Scientist: The target is an Rrf2 family transcriptional regulator from Chloroflexota: MFEISRRADYAVRTMLALGELEEDQRMLAKDVARQMGVPQPFLHKIVADLVNANLVKTFSGPKGGLKIARDAQDINLLNILEAIEGPICINICLQRPKECLRDAICPAHGLWGRLQANIVQQLQQATLSSLVAEAIQLRIKPNRLTNDSQFFDEEEHGRIELQDVQPLSS

The starting binder is a nanobody, numbered sequentially along its chain: QVQLVESGGGLVQPGGRLRLSCAASGFDFEFSVLQWYRQSPGTERELVAAIGVGGKYLDYGDSVKGRFTISRDNAKTTVYLEMNSLKPEDTATYYCSATDYFPRYWGRGTQVTVSS

All structures and binding effects discussed here are computed, and none is measured.

Is V53I, in the binder's CDR2, predicted to improve binding to the target?

Colleague: No, it makes predicted binding worse. V53 rests against target E20, whereas the isoleucine variant cannot be placed on the target with confidence. Isoleucine is only a methylene larger, so space may be tight here, though there is no reliable structure to confirm that. The starting design remains the incumbent, our best so far.

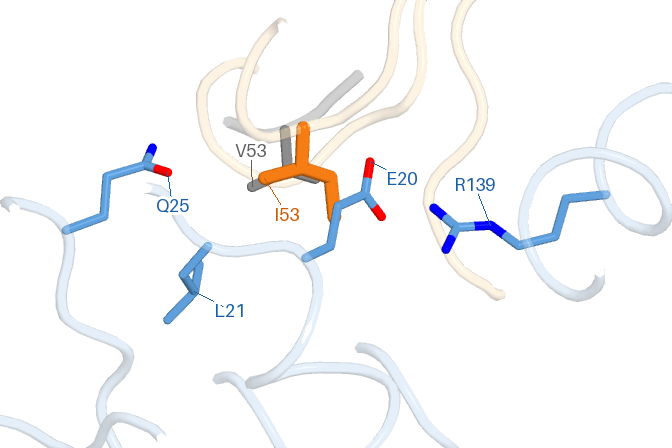
V53I near target E20, L21 and Q25, with the old side chain gray, the new one orange and target residues blue. Dashes in these pictures mark polar contacts in a single prediction; the text counts only contacts that most of the models share.

Scientist: Tell me whether F102L, in CDR3, raises, lowers or preserves predicted binding.

Colleague: It roughly preserves it. F102 lies against target V165, while the smaller leucine only grazes target F151 in a shifted pose. That suggests the V165 contact contributes little. F102 stays.

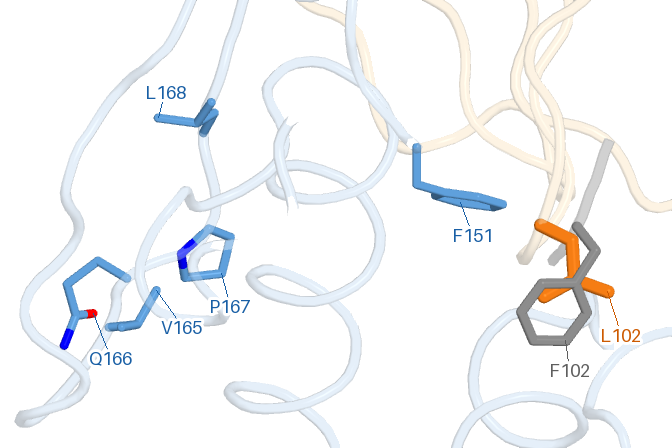
F102L with target F151, V165 and P167.

Scientist: Is modelled binding gained or reduced with D100G, also in CDR3?

Colleague: Gained. D100 makes only marginal contact with target Q35 and R139, and glycine just brushes R139. However, the pose moves, and binder T99 now packs against R139. Removing the side chain may let the loop settle better. D100G is carried forward.

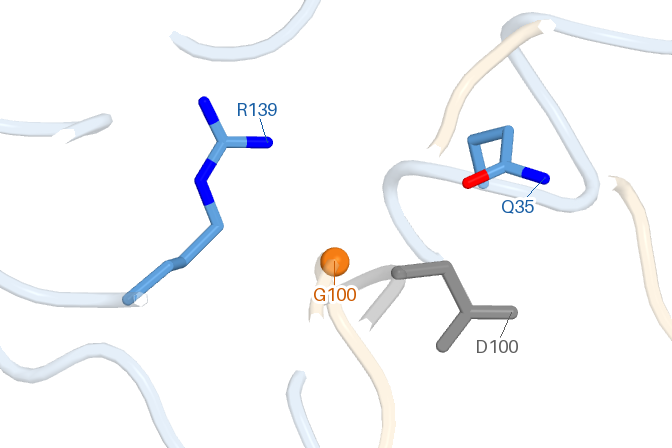
D100G with target Q35 and R139.

Scientist: Does K56R, in CDR2, improve complementarity at the interface?

Colleague: No, predicted binding is about unchanged. K56 lies against target E22 and hydrogen-bonds to it through the binder backbone. Arginine instead forms a salt bridge with E22 and a hydrogen bond to the backbone of target L21. It looks like an even trade between positive side chains, and the incumbent keeps K56.

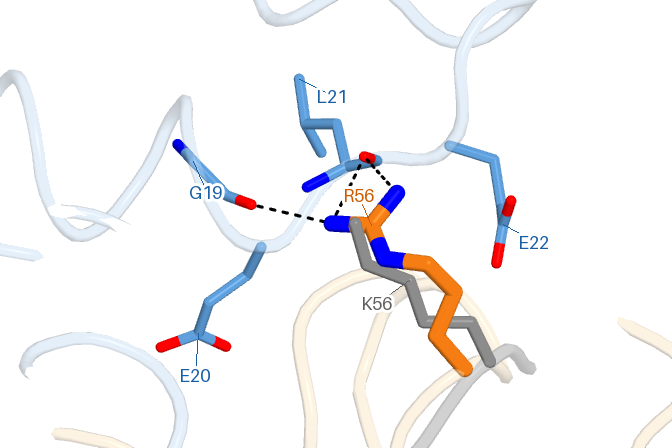
K56R with target E20, L21 and E22.

Scientist: Does G55R, next door, improve binding?

Colleague: Yes, in the prediction. Glycine scarcely reaches target E22. Arginine packs against E22, hydrogen-bonds to it through its own backbone and forms a salt bridge with target D24, so a long positive side chain seems to suit this acidic loop.

The pose also shifts. Binder V33 gains contact with target R139, binder Y57 exchanges target I140 for E20, and binder D28 comes near the similarly charged target D31. G55R joins the incumbent.

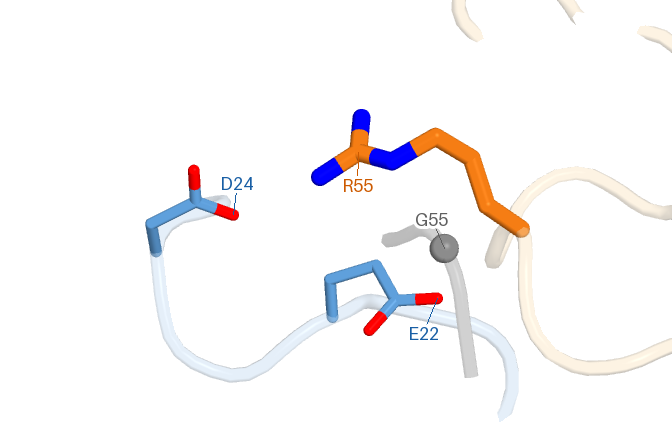
G55R with target E22 and D24.

Scientist: On this background, does F102L raise, lower or preserve binding?

Colleague: It is predicted to preserve it. Neither residue holds a stable target contact here. As the pose moves, binder D28 packs against target R34, and binder R55 forms a salt bridge with target E22. Binder R104 gains a hydrogen bond to the backbone of target R139, while binder T99 loses its bond and packing there, and binder K56 loses its bond to E22. These changes apparently cancel, and F102 stays.

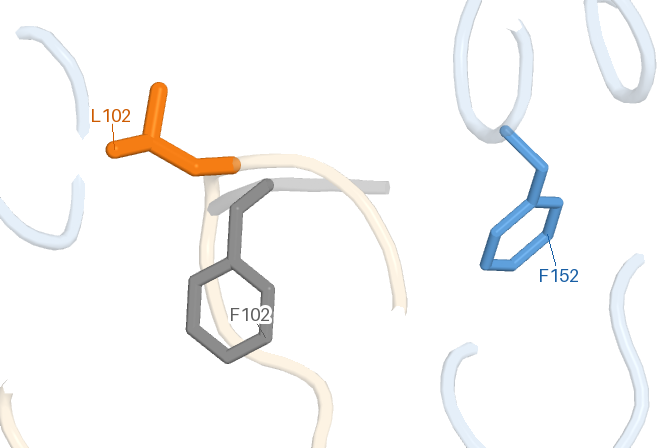
F102L with target F152.

Scientist: Is binding gained or reduced with Q35R, in the binder's CDR1?

Colleague: Predicted binding is greatly reduced. Binder Q35 only skims target I140, and with arginine no reliable pose emerges. Losing so slight a contact doesn't explain the drop, although a longer, charged side chain may be hard to accommodate here. The incumbent stands.

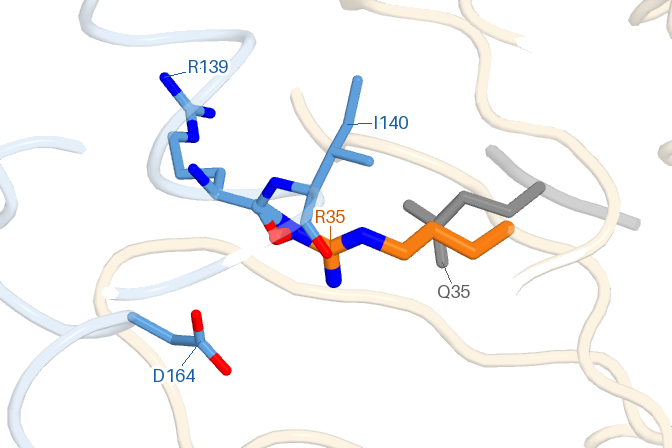
Binder Q35R with target R139, I140 and D164.

Scientist: Does P103D, in CDR3, improve complementarity with the target?

Colleague: Yes, computed binding improves. Proline has no persistent target contact, and aspartate makes only a glancing one with target R159. The opposite charges may help, but the benefit could also come from the altered pose. Binder Y37 gains a hydrogen bond to the backbone of target I140, binder Y101 gains one to target E20, and binder R55 forms a salt bridge with target E22.

Binder D28 also escapes the nearby negative charge of target D31, although binder K56 and T99 lose their hydrogen bonds to target E22 and R139, respectively. P103D is kept.

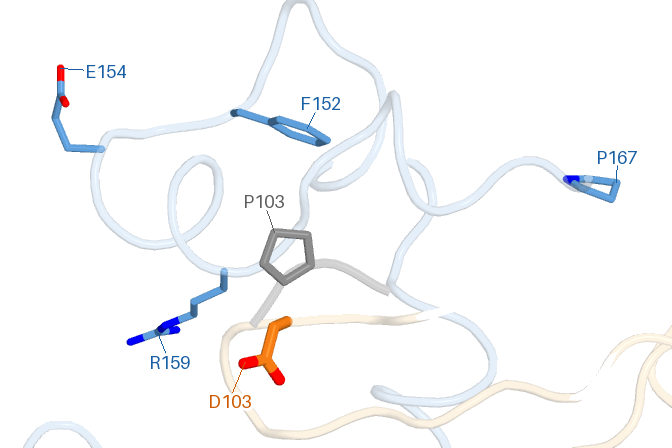
P103D with target F152, E154 and R159.

Scientist: With D103 beside it, does F102L raise, lower or preserve predicted binding?

Colleague: It preserves it again. F102 now sits against target Q35, M36 and G37, whereas leucine only brushes target R34, Q35 and G37. The pose shifts and binder V33 loses target I140. Even with these contacts, the aromatic ring appears dispensable, but leucine offers no advantage and is not adopted.

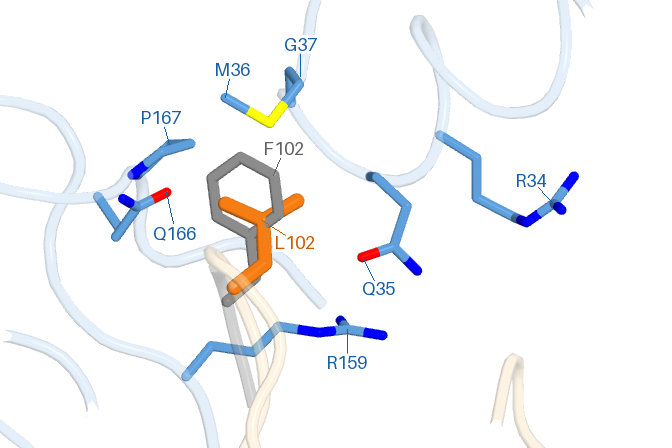
F102L with target R34, Q35, M36 and G37.

Scientist: Is binding gained or reduced with F31L, in CDR1?

Colleague: Reduced, according to the prediction. F31 spans target L21, M27, D31 and Q35. Leucine retains only the packing against D31, adding a hydrogen bond from its backbone to Q35. In the shifted pose, binder D28 loses its hydrogen bond to that glutamine, and binder Y101 loses packing against target E20 and A135. The broad ring probably fills this partly hydrophobic patch better than leucine can. F31 stays.

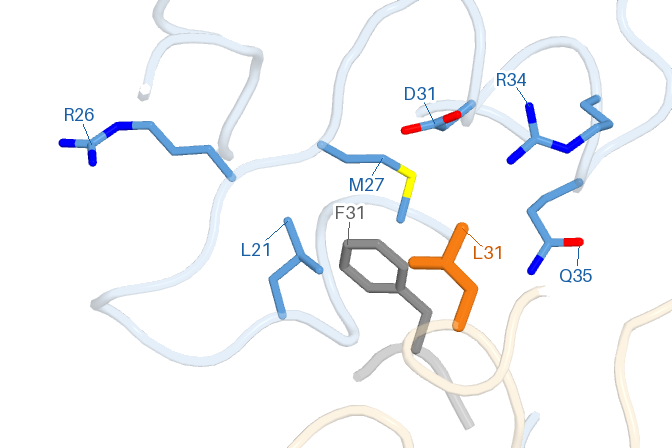
F31L with target L21, M27, D31 and Q35.

Scientist: Does T99Y, in CDR3, improve complementarity at the interface?

Colleague: No, predicted binding becomes far worse. Threonine hardly touches target R139, while tyrosine packs against it. Binder F31 and Q35 gain hydrogen bonds to target Q35 and R139, respectively, and binder Y101 reaches target L16.

In exchange, binder D28 loses its hydrogen bond to target Q35, and binder V33 and F102 lose packing against target I140 and G37, respectively. This mix doesn't readily explain so large a drop. T99 stays.

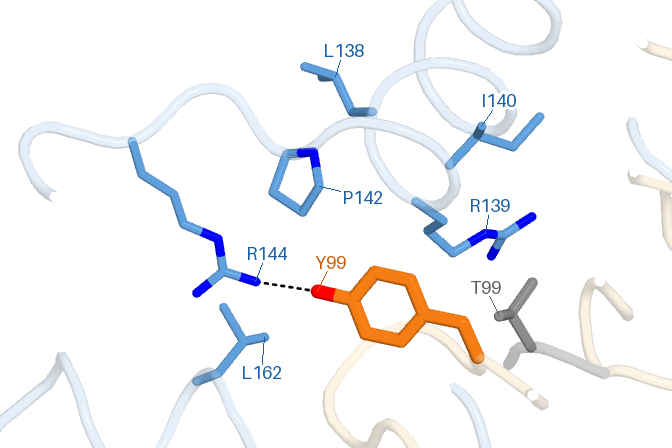
T99Y with target L138, R139 and I140.

Scientist: Is G54A, in CDR2, expected to improve binding?

Colleague: Yes. Alanine keeps glycine's backbone-to-backbone hydrogen bond with target E20 and adds packing against target E22. The methyl group plausibly fills a little free space without disturbing the backbone pairing. G54A enters the incumbent.

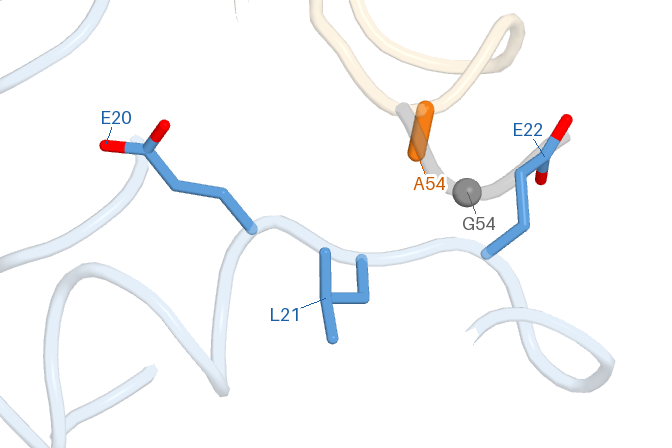
G54A with target E20, L21 and E22.

Scientist: With A54 in place, does T99Y improve binding?

Colleague: No, it again makes predicted binding far worse. Tyrosine turns a faint contact with target R139 into packing, and binder Q35 gains a hydrogen bond to that residue's backbone. This time the pose shifts and binder V33 loses target I136. Both tyrosine variants cost V33 a hydrophobic contact, hinting that the bulk disturbs nearby packing. The mutation is left out.

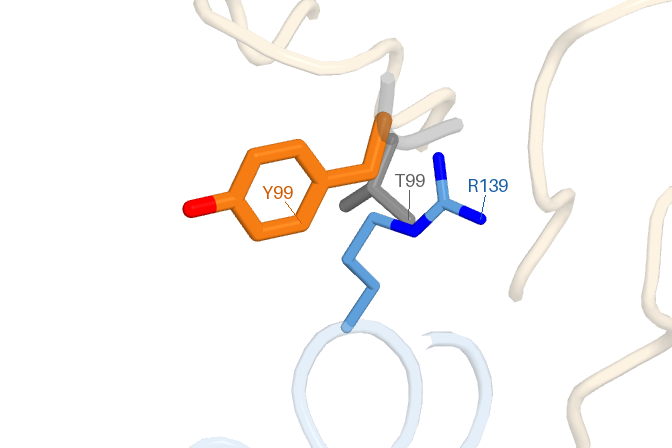
T99Y with target R139.

Scientist: Tell me whether Y101K, in CDR3, raises, lowers or preserves binding.

Colleague: It lowers modelled binding. Y101 hydrogen-bonds to target E20 and nestles among target E20, M36, A135 and R139. In a shifted pose, lysine forms a salt bridge with E20 and lies against target Q35, M36 and R139, but it loses A135 and brings its positive charge close to that of R139. Repulsion and the missing ring probably outweigh the salt bridge. Y101 stays.

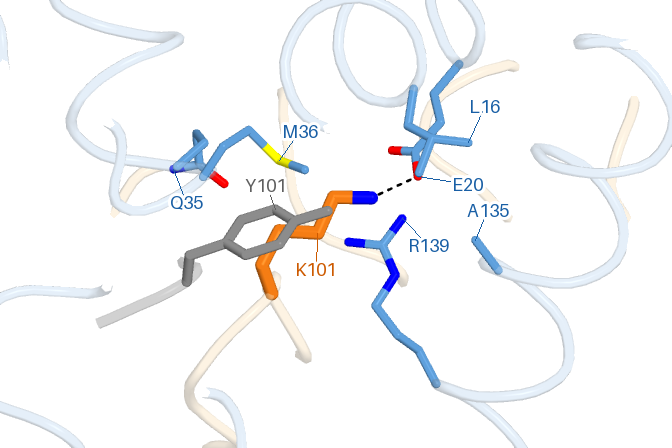
Y101K with target E20, M36, A135 and R139.

Scientist: Is predicted binding gained or reduced with F102W?

Colleague: Reduced. F102 rests on target M36 and G37. Tryptophan contacts target R13 and M36 and hydrogen-bonds to the backbone of target Q35. But the pose moves, putting binder D28 near the negative target D31 again. Since leucine is tolerated here, the larger ring may be forcing a less favorable fit. The incumbent is unchanged.

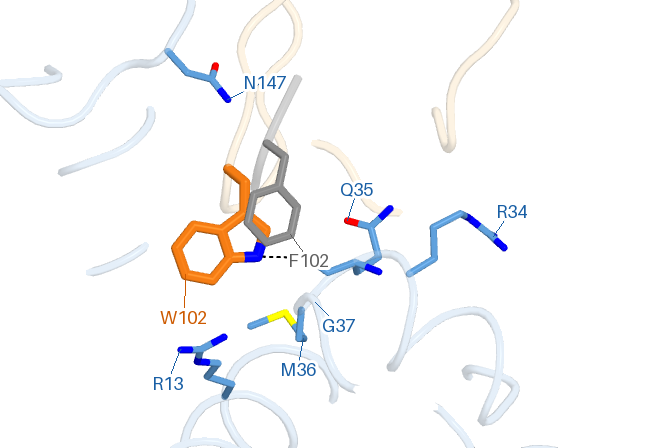
F102W with target R13, Q35, M36 and G37.

Scientist: Does G100E, in CDR3, improve complementarity with the target?

Colleague: No, computed binding is essentially unchanged. Glycine grazes target R139, while glutamate hydrogen-bonds to target Q35. The pose shifts, with the backbones of binder F31 and T99 gaining hydrogen bonds to R139 and binder Y101 losing its bond to target E20. Because glutamate is tolerated, at least on this background, negative charge alone is unlikely to explain why aspartate fares worse than glycine. G100 stays.

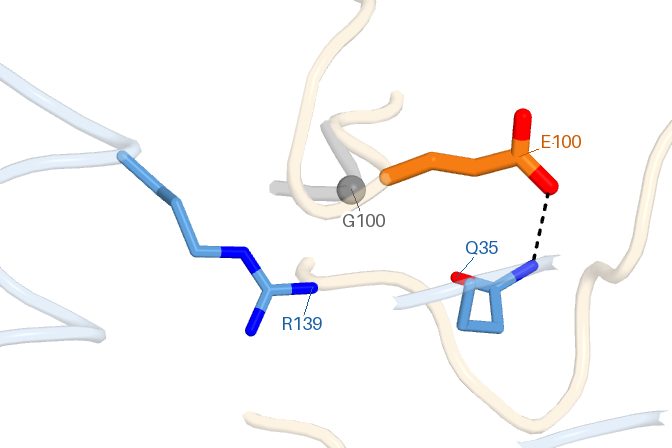
G100E with target Q35 and R139, the old binder overlaid on the new pose.

Scientist: Which design is best overall?

Colleague: It is G54A+G55R+D100G+P103D, which is predicted to bind far better than the start and has a confidently modelled interface: QVQLVESGGGLVQPGGRLRLSCAASGFDFEFSVLQWYRQSPGTERELVAAIGVARKYLDYGDSVKGRFTISRDNAKTTVYLEMNSLKPEDTATYYCSATGYFDRYWGRGTQVTVSS

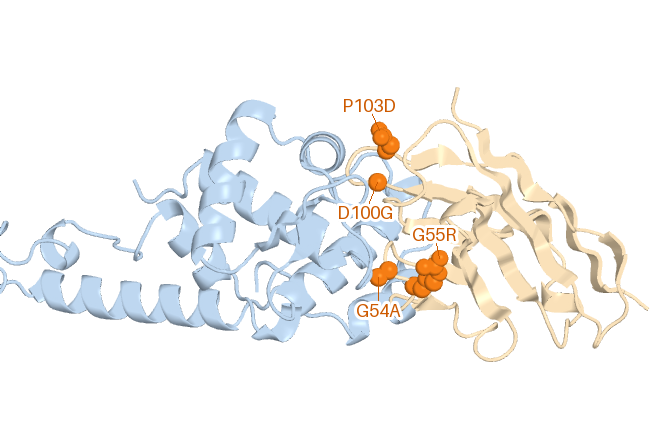
The final complex, with the target pale blue, the binder pale orange and the side chains that differ from the start as orange spheres.

Scientist: What does this target want from a binder?

Colleague: The predictions favor aromatic side chains at binder positions 31 and 101. F31 covers the patch around target L21 and M27, while Y101 combines packing against target M36, A135 and R139 with a hydrogen bond to target E20. Hydrophobic binder residues V33, L47, A50 and Y57 cover the target helix bearing V132, I136 and I140. Binder Y37 and R104 hydrogen-bond to the backbone at that helix's end, and the acidic binder D28 pairs with target R34.

Along the target's acidic stretch from E20 to D24, they favor valine at binder position 53, alanine at 54 and arginine at 55. In CDR3, they favor glycine at 100, with glutamate about as good, and aspartate at 103. Position 102 accepts phenylalanine or leucine.

They disfavor the added bulk of V53I and F102W, the loss of a ring in F31L and Y101K, and above all the binder mutations Q35R and T99Y, which put large side chains where the original residues make only light contact.